# Designing a minibinder against the bleomycin resistance protein

The target is the bleomycin resistance protein.

Target sequence: MKFNKLVPELSVSDIDKSIGFYTKILGFKTEYRREESKFIFLSLQGSQIMLEEINGHWETGKLEYPLGRGINFQIEVDDVNKIVESLKKHNYPMKIMPSDNWYRKGKKLLGCREFLVMDPDGYLLRFSQNLGTRTLAGSSKTEHPASKNQS

Starting binder sequence: SDDFSSESEEERRQYIRAQAAWFRQNLDRRQLEAWLEFYRDALEHVQNPDQREYLREVIAAIEALLQ

Modelled complex:
Amino acid sequence: MKFNKLVPELSVSDIDKSIGFYTKILGFKTEYRREESKFIFLSLQGSQIMLEEINGHWETGKLEYPLGRGINFQIEVDDVNKIVESLKKHNYPMKIMPSDNWYRKGKKLLGCREFLVMDPDGYLLRFSQNLGTRTLAGSSKTEHPASKNQS
Amino acid sequence: SDDFSSESEEERRQYIRAQAAWFRQNLDRRQLEAWLEFYRDALEHVQNPDQREYLREVIAAIEALLQ
């Protein structure tokens, strides 16, 4: 297995609860575990995360629920609806239901389908599906009638 | 976006009812208060009407549990 150049490690309150959420509900694959240290390495479609039960080693300050304040993890997947269906099947709440968003990048719009879910400790996950691109040139110019009055 | 269809609205309501059970079974009072703040913050920033309706319904479900 090749490690990504950046792999976040999340401190969790209950490793078994987190493993159940990430593997059974979200569909992460277990790459390997170290049961004696309550640690697991997970992957999903090229994204990689580590979980370890809170043990004092990684704390940079007092840990208070919800954990991960100020961070979100964007996780690209092929089909967000499969994860949403699993969340609904398990009655697990989402923060934001899936929606399609189109963001400007130069003369193109980039499309993504996204939803937000908080893990059992409060870590905010943003699942995204690439919807491809659209061009802007024709639509943008026809939408501004005043620009033609000047000529 | 599109107006709610009766089927889409019913599916959302069923999910919200199931979520109320999940909240009751899995969160203590302090955690419920944190999730409530989480959803209220989302409502302050979300513009999409369907998303706003979802958030209002989830908020109401948690508020009912906190009474």

All structures and outcomes here are computed predictions, and none has been tested experimentally.

## p.Tyr15Ala

Tyr15, in the binder's first helix, rests against target Lys88 and Met94 and hydrogen-bonds to the backbone of Tyr92 and Met94. Would p.Tyr15Ala be predicted to make a stronger or a weaker candidate for binding?

Weaker, the prediction suggests. Alanine keeps no lasting contact with the target, probably because a methyl group replaces neither the ring's surface nor its hydroxyl. The starting design remains the parent sequence.

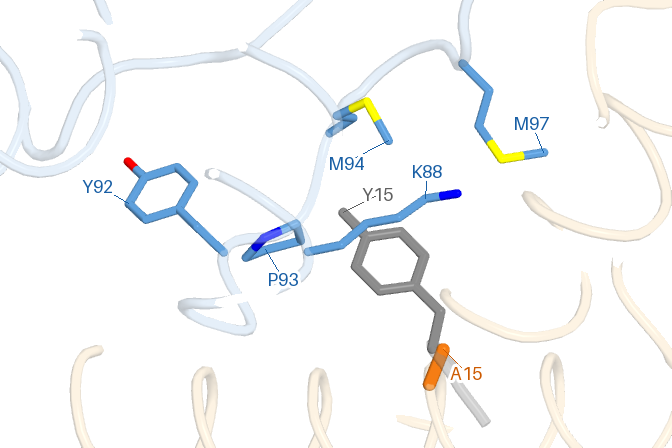
Binder p.Tyr15Ala near target Lys88, Tyr92 and Met94, with the old side chain gray, the new one orange and target residues blue. In every panel, a dashed line is a polar contact in that particular model; a bond that most other predictions lack is treated as absent in the text.

## p.Tyr39Phe

In the binder's second helix, Tyr39 lies against target Met94 and Lys95 and hydrogen-bonds to the Met94 backbone. Is p.Tyr39Phe predicted to bind more strongly?

No, it is predicted to bind more weakly, and the replacement is dropped. Phenylalanine touches both target residues but cannot make the bond. Since only the hydroxyl is removed, that bond probably matters.

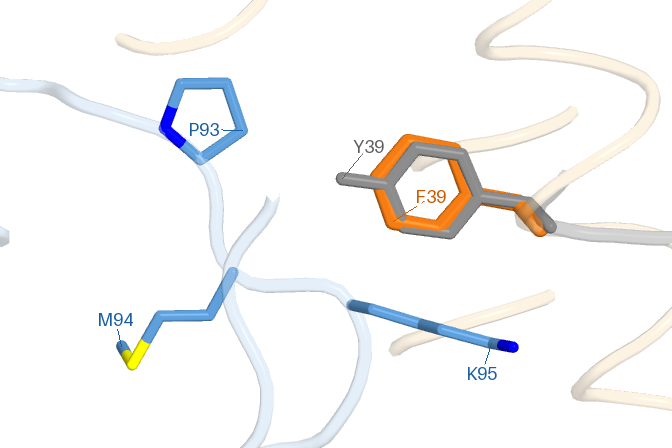
Binder p.Tyr39Phe with target Pro93, Met94 and Lys95.

## p.Asn26Met + p.Gln51Ile

The binder's Asn26, in the first helix, just grazes target Lys17. Its Gln51, in the third, touches target Met97 and hydrogen-bonds to that residue's backbone. Does this pair of replacements gain or lose predicted affinity?

It loses a great deal, and the parent sequence stands. The binder cannot be placed reliably, so there are no new contacts to read. Isoleucine's side chain cannot hydrogen-bond, which may contribute, but the two effects cannot be separated.

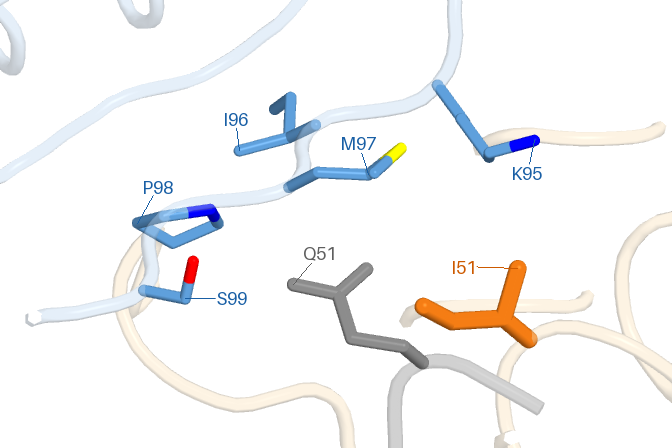
Binder p.Gln51Ile with target Lys95 through Ser99.

## p.Gln51Met

Here the binder's Gln51, bonded to the backbone of target Met97, changes alone. Is p.Gln51Met worth synthesizing if the goal is tighter predicted binding?

No, it is predicted to bind worse and is set aside. Methionine touches target Ile96 as well as Met97, but the hydrogen bond disappears. Extra nonpolar contact apparently does not make up for losing a polar partner to the backbone.

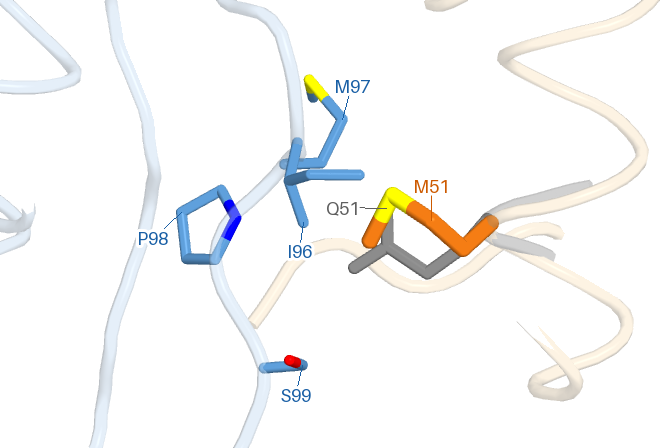
Binder p.Gln51Met with target Ile96 through Ser99.

## p.Tyr54Phe

Tyr54, in the binder's third helix, leans on target Met97 and hydrogen-bonds to the Met94 backbone. How should we characterise the outcome of p.Tyr54Phe?

Predicted binding is impaired, so tyrosine stays. The ring still meets target Met97, but the bond is gone. As at binder position 39, the hydroxyl seems valuable, likely because it satisfies a backbone group that binding shields from water.

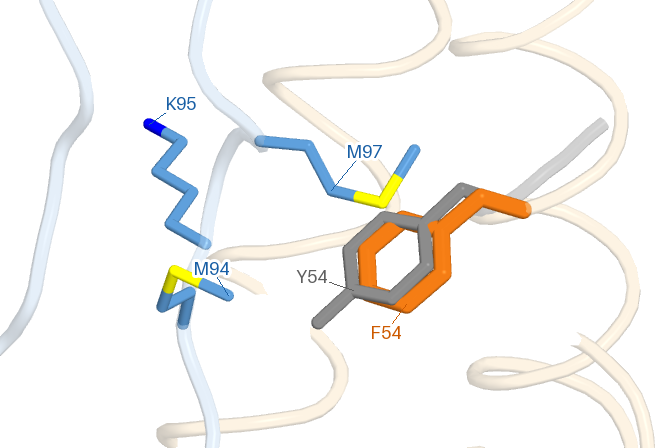
Binder p.Tyr54Phe with target Met94, Lys95 and Met97.

## p.Phe23Tyr + p.Tyr39Glu

The binder's first-helix Phe23 touches target Pro93, while its Tyr39 contacts target Met94 and Lys95 and bonds to the Met94 backbone. Is this candidate expected to bind less well than the parent sequence?

Yes, much weaker binding is predicted, and neither replacement is kept. Tyr23 still touches target Pro93, and Glu39 forms a salt bridge with target Lys95. However, Glu39 loses both links to Met94, and the binder's Trp35 loses its hydrogen bond to target Tyr65. The charge pair seems a poor trade, though Tyr23 may share responsibility.

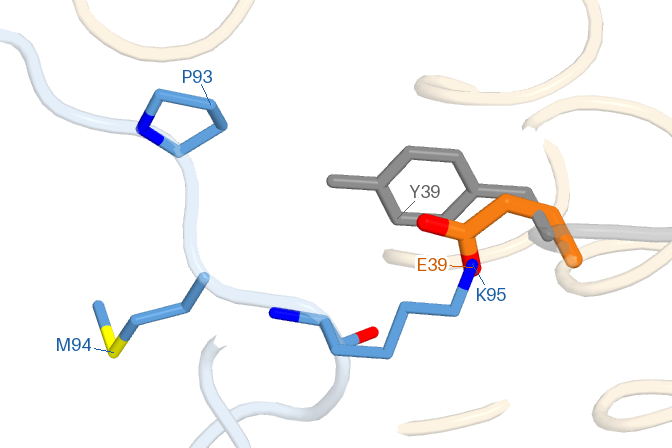
Binder p.Tyr39Glu with target Pro93, Met94 and Lys95.

## p.Phe38Tyr + p.Tyr39Arg

Phe38, in the binder's second helix, contacts target Lys95 and Met118, and neighbouring Tyr39 both touches and bonds to target Met94. Would replacing both be expected to give a stronger or a weaker candidate?

Weaker, by the prediction, so the parent sequence is unchanged. Tyr38 meets target Pro66 and Met118. Arg39 preserves the backbone bond and the Lys95 contact but no longer nestles against Met94. Elsewhere, binder Arg12 and Tyr15 gain contacts with target Met97 and Tyr92, respectively. Losing the ring at position 39, or placing a positive charge beside Lys95, could be costly, but Tyr38 is not tested alone.

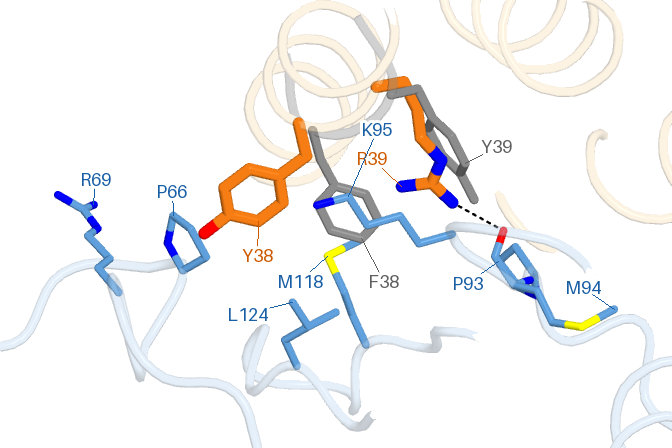
Binder p.Phe38Tyr + p.Tyr39Arg among target residues including Pro66, Met94, Lys95 and Met118.

## p.Leu55Met

Leu55, in the binder's third helix, sits against target Ile96. Is p.Leu55Met predicted to bind more strongly?

No, it is expected to bind more weakly, and leucine is retained. Methionine only brushes target Ile96. Both side chains are hydrophobic, but leucine's branched shape probably fits this spot more snugly than a flexible, linear chain.

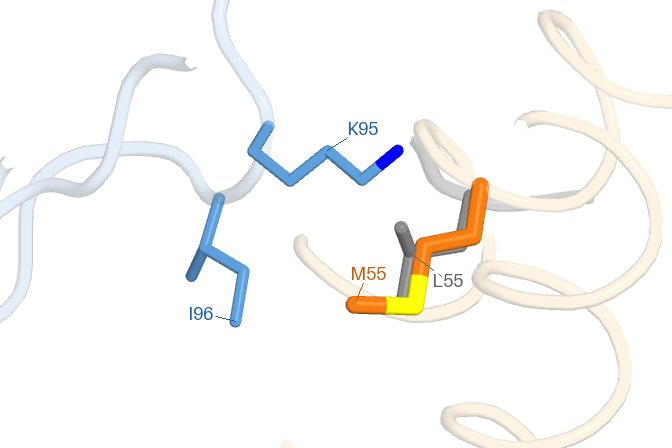
Binder p.Leu55Met with target Lys95 and Ile96.

## p.Gln51Asn

The binder's Gln51 touches target Met97 and bonds to its backbone; asparagine carries the same amide on a shorter stem. Does p.Gln51Asn gain or lose predicted affinity?

It gains, and becomes the parent sequence. Asn51 keeps both interactions, and binder Tyr15 adds a contact with target Tyr92. The shorter side chain may make the same bond with less flexibility to surrender.

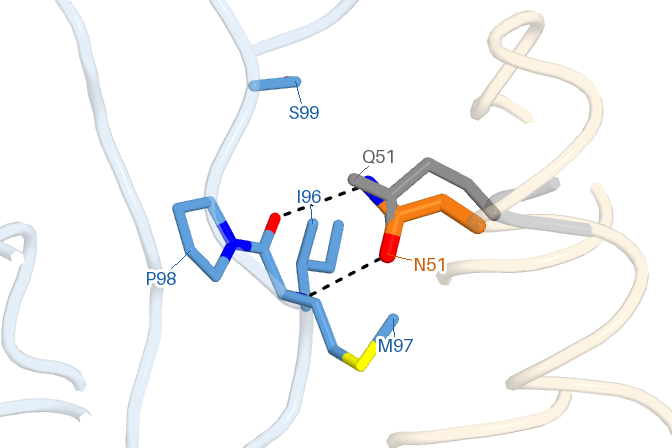
Binder p.Gln51Asn with target Ile96 through Ser99.

## p.Ala42Asn

In the parent sequence, the binder's second-helix Ala42 makes only glancing contact with target Lys95 and Ile96. Is p.Ala42Asn worth making for tighter predicted binding?

No, it is expected to bind worse and is discarded. Asn42 presses against both target residues and hydrogen-bonds to Lys95, yet binder Ala34 loses contact with target Pro66. The larger side chain may shift the helix, and asparagine also favors helices less than alanine does.

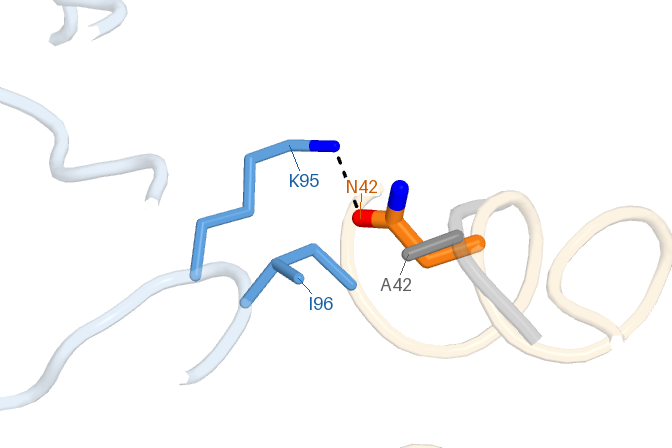
Binder p.Ala42Asn with target Lys95 and Ile96.

## p.Gln19Met

Gln19, in the binder's first helix, lies against target Pro93. What is the computed binding outcome of p.Gln19Met?

Predicted binding improves, and this replacement joins Asn51 in the parent sequence. Met19 touches the same proline, so the contacts alone do not explain the gain. A nonpolar side chain plausibly suits proline's hydrocarbon ring better than an amide that makes no hydrogen bond to the target.

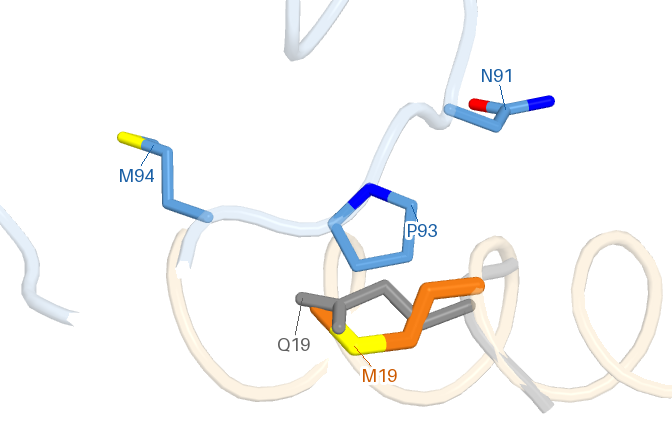
Binder p.Gln19Met with target Asn91, Pro93 and Met94.

## p.Asn51Asp + p.Tyr54Phe

The binder's Asn51 and Tyr54 both touch target Met97, and they bond to the backbone of Met97 and Met94, respectively. Would weaker binding be expected with both replaced?

Yes, far weaker binding is predicted, and the parent sequence holds. No trustworthy bound arrangement emerges. Phe54 was already unfavorable alone, and aspartate swaps the amide's hydrogen-bond donor for a negative charge. Together they may undo both backbone attachments of the third helix.

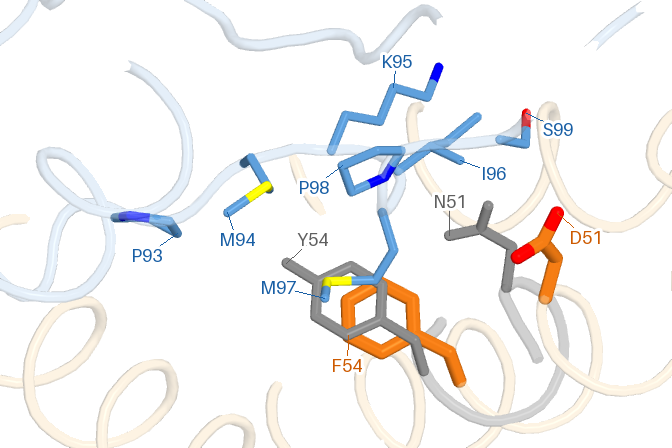
Binder p.Asn51Asp + p.Tyr54Phe with target Pro93 through Ser99.

## p.Ser1Thr + p.Ala18Val

Ser1, at the binder's loop-like tip, has no persistent target contact, while its first-helix Ala18 touches target Asn91. Would this pair be predicted to make a stronger or a weaker candidate?

Weaker, according to the prediction, and both are dropped. Thr1 stays clear of the target and Val18 still touches Asn91, so the contacts offer no explanation. Valine's branching may crowd the site or strain the helix, though its effect is not isolated.

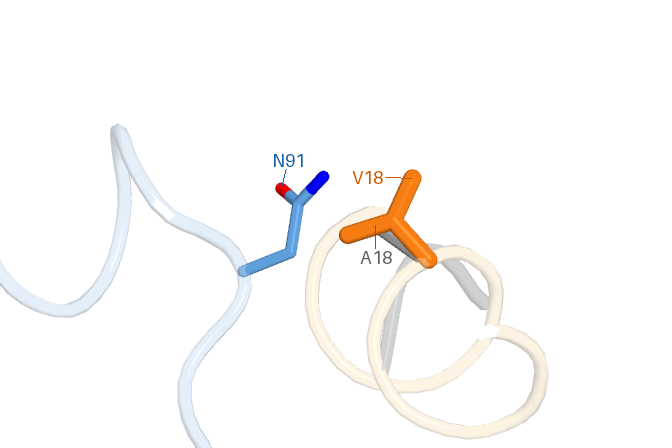
Binder p.Ala18Val with target Asn91.

## p.Ala18Gly + p.Phe38Ala

The binder's Ala18 touches target Asn91, and its Phe38 now lies against target Pro66 and Met118. Is a candidate with both side chains reduced predicted to bind more strongly?

Yes, it appears to, and both replacements enter the parent sequence. Gly18 scarcely reaches target Asn91, Ala38 keeps only the Met118 contact, and binder Tyr54 gains contact with target Met94. Removing bulk may let the helices settle more favorably, but neither replacement can be credited alone.

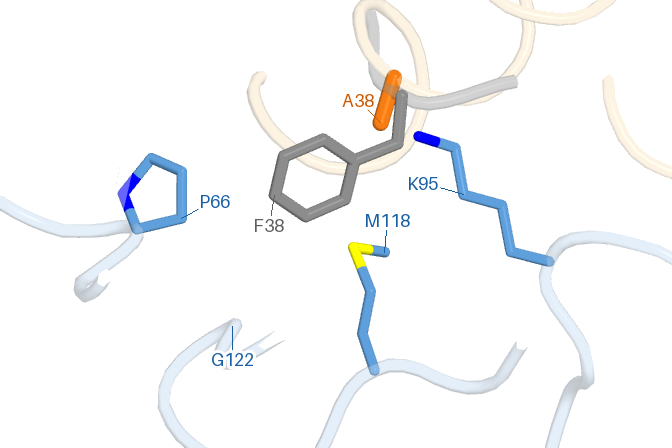
Binder p.Phe38Ala with target Pro66, Lys95, Met118 and Gly122.

## p.Phe23Met + p.Ala38Ser

The binder's Phe23 rests on target Pro93, and its Ala38 on target Met118. Does replacing them gain or lose modelled affinity?

Neither; predicted affinity is about the same, so the parent sequence stays. Met23 and Ser38 preserve those contacts, and serine adds a hydrogen bond to target Lys95. A bond to a flexible lysine may offer little over water, or the two replacements may offset each other.

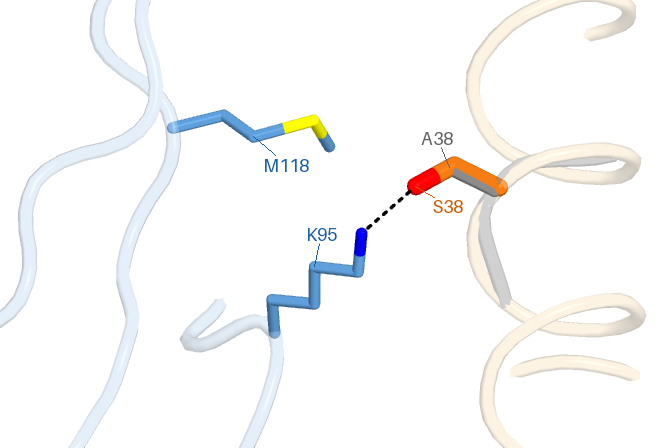
Binder p.Ala38Ser with target Lys95 and Met118.

## p.Ala34Val + p.Asn48Asp

The binder's second-helix Ala34 contacts target Tyr65 and Pro66, while Asn48, in a binder loop, skims target Ser99. Is this candidate worth synthesizing for tighter predicted binding?

Probably not; predicted binding looks essentially unchanged, and the pair is not adopted. Val34 keeps both contacts, and Asp48 has no lasting one. These positions may simply tolerate modest changes.

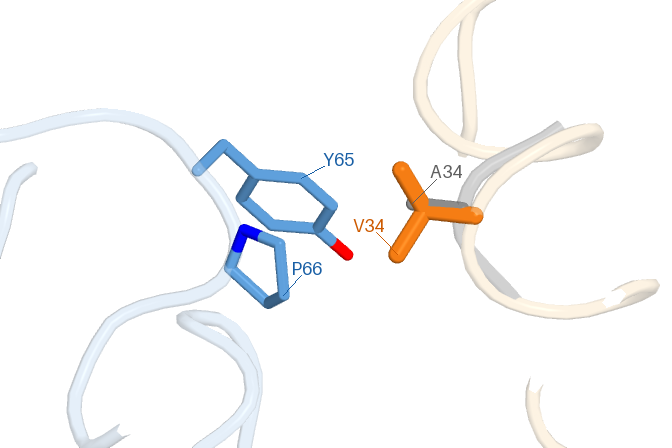
Binder p.Ala34Val with target Tyr65 and Pro66.

## The resulting design

The best design carries p.Ala18Gly + p.Gln19Met + p.Phe38Ala + p.Gln51Asn. It is predicted to bind far better than the starting design, with a confidently modelled interface.

Final binder sequence: SDDFSSESEEERRQYIRGMAAWFRQNLDRRQLEAWLEAYRDALEHVQNPDNREYLREVIAAIEALLQ

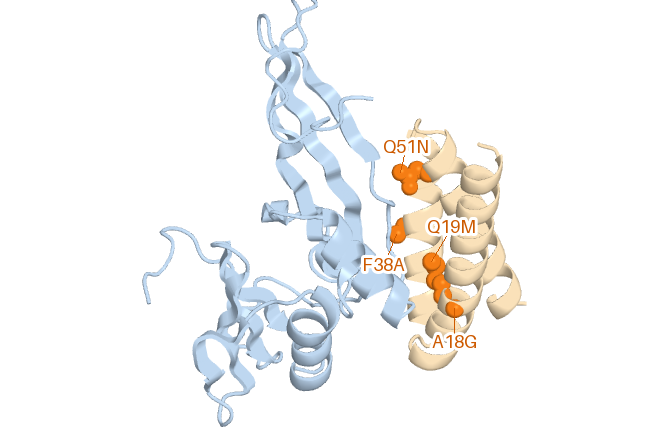
The final complex, with the target pale blue, the binder pale orange and the side chains that differ from the start as orange spheres.

## What this target wants from a binder

The predictions favor a binder that grips the target loop from Asn91 to Met97 through its backbone. Binder Tyr15, Tyr39 and Tyr54 all hydrogen-bond to the backbone of target Met94, and each position does best with tyrosine among the residues tried. Binder position 51 favors a neutral amide for the Met97 backbone, with asparagine ahead of glutamine.

Nonpolar contacts surround these bonds. Binder Met19, Trp22, Phe23 and Trp35 cover target Pro93, and Leu55 fits against target Ile96. Trp35 also bonds to target Tyr65, although neither tryptophan was varied. Small residues are favored at binder positions 18 and 38, at least in combination, and alanine is preferred to asparagine at 42.

The predictions argue against removing the tyrosine hydroxyls, making position 51 nonpolar or exchanging Leu55 for methionine. They also give no reason to chase polar contacts with target Lys95, since no candidate that added a salt bridge or hydrogen bond there improved on its parent sequence.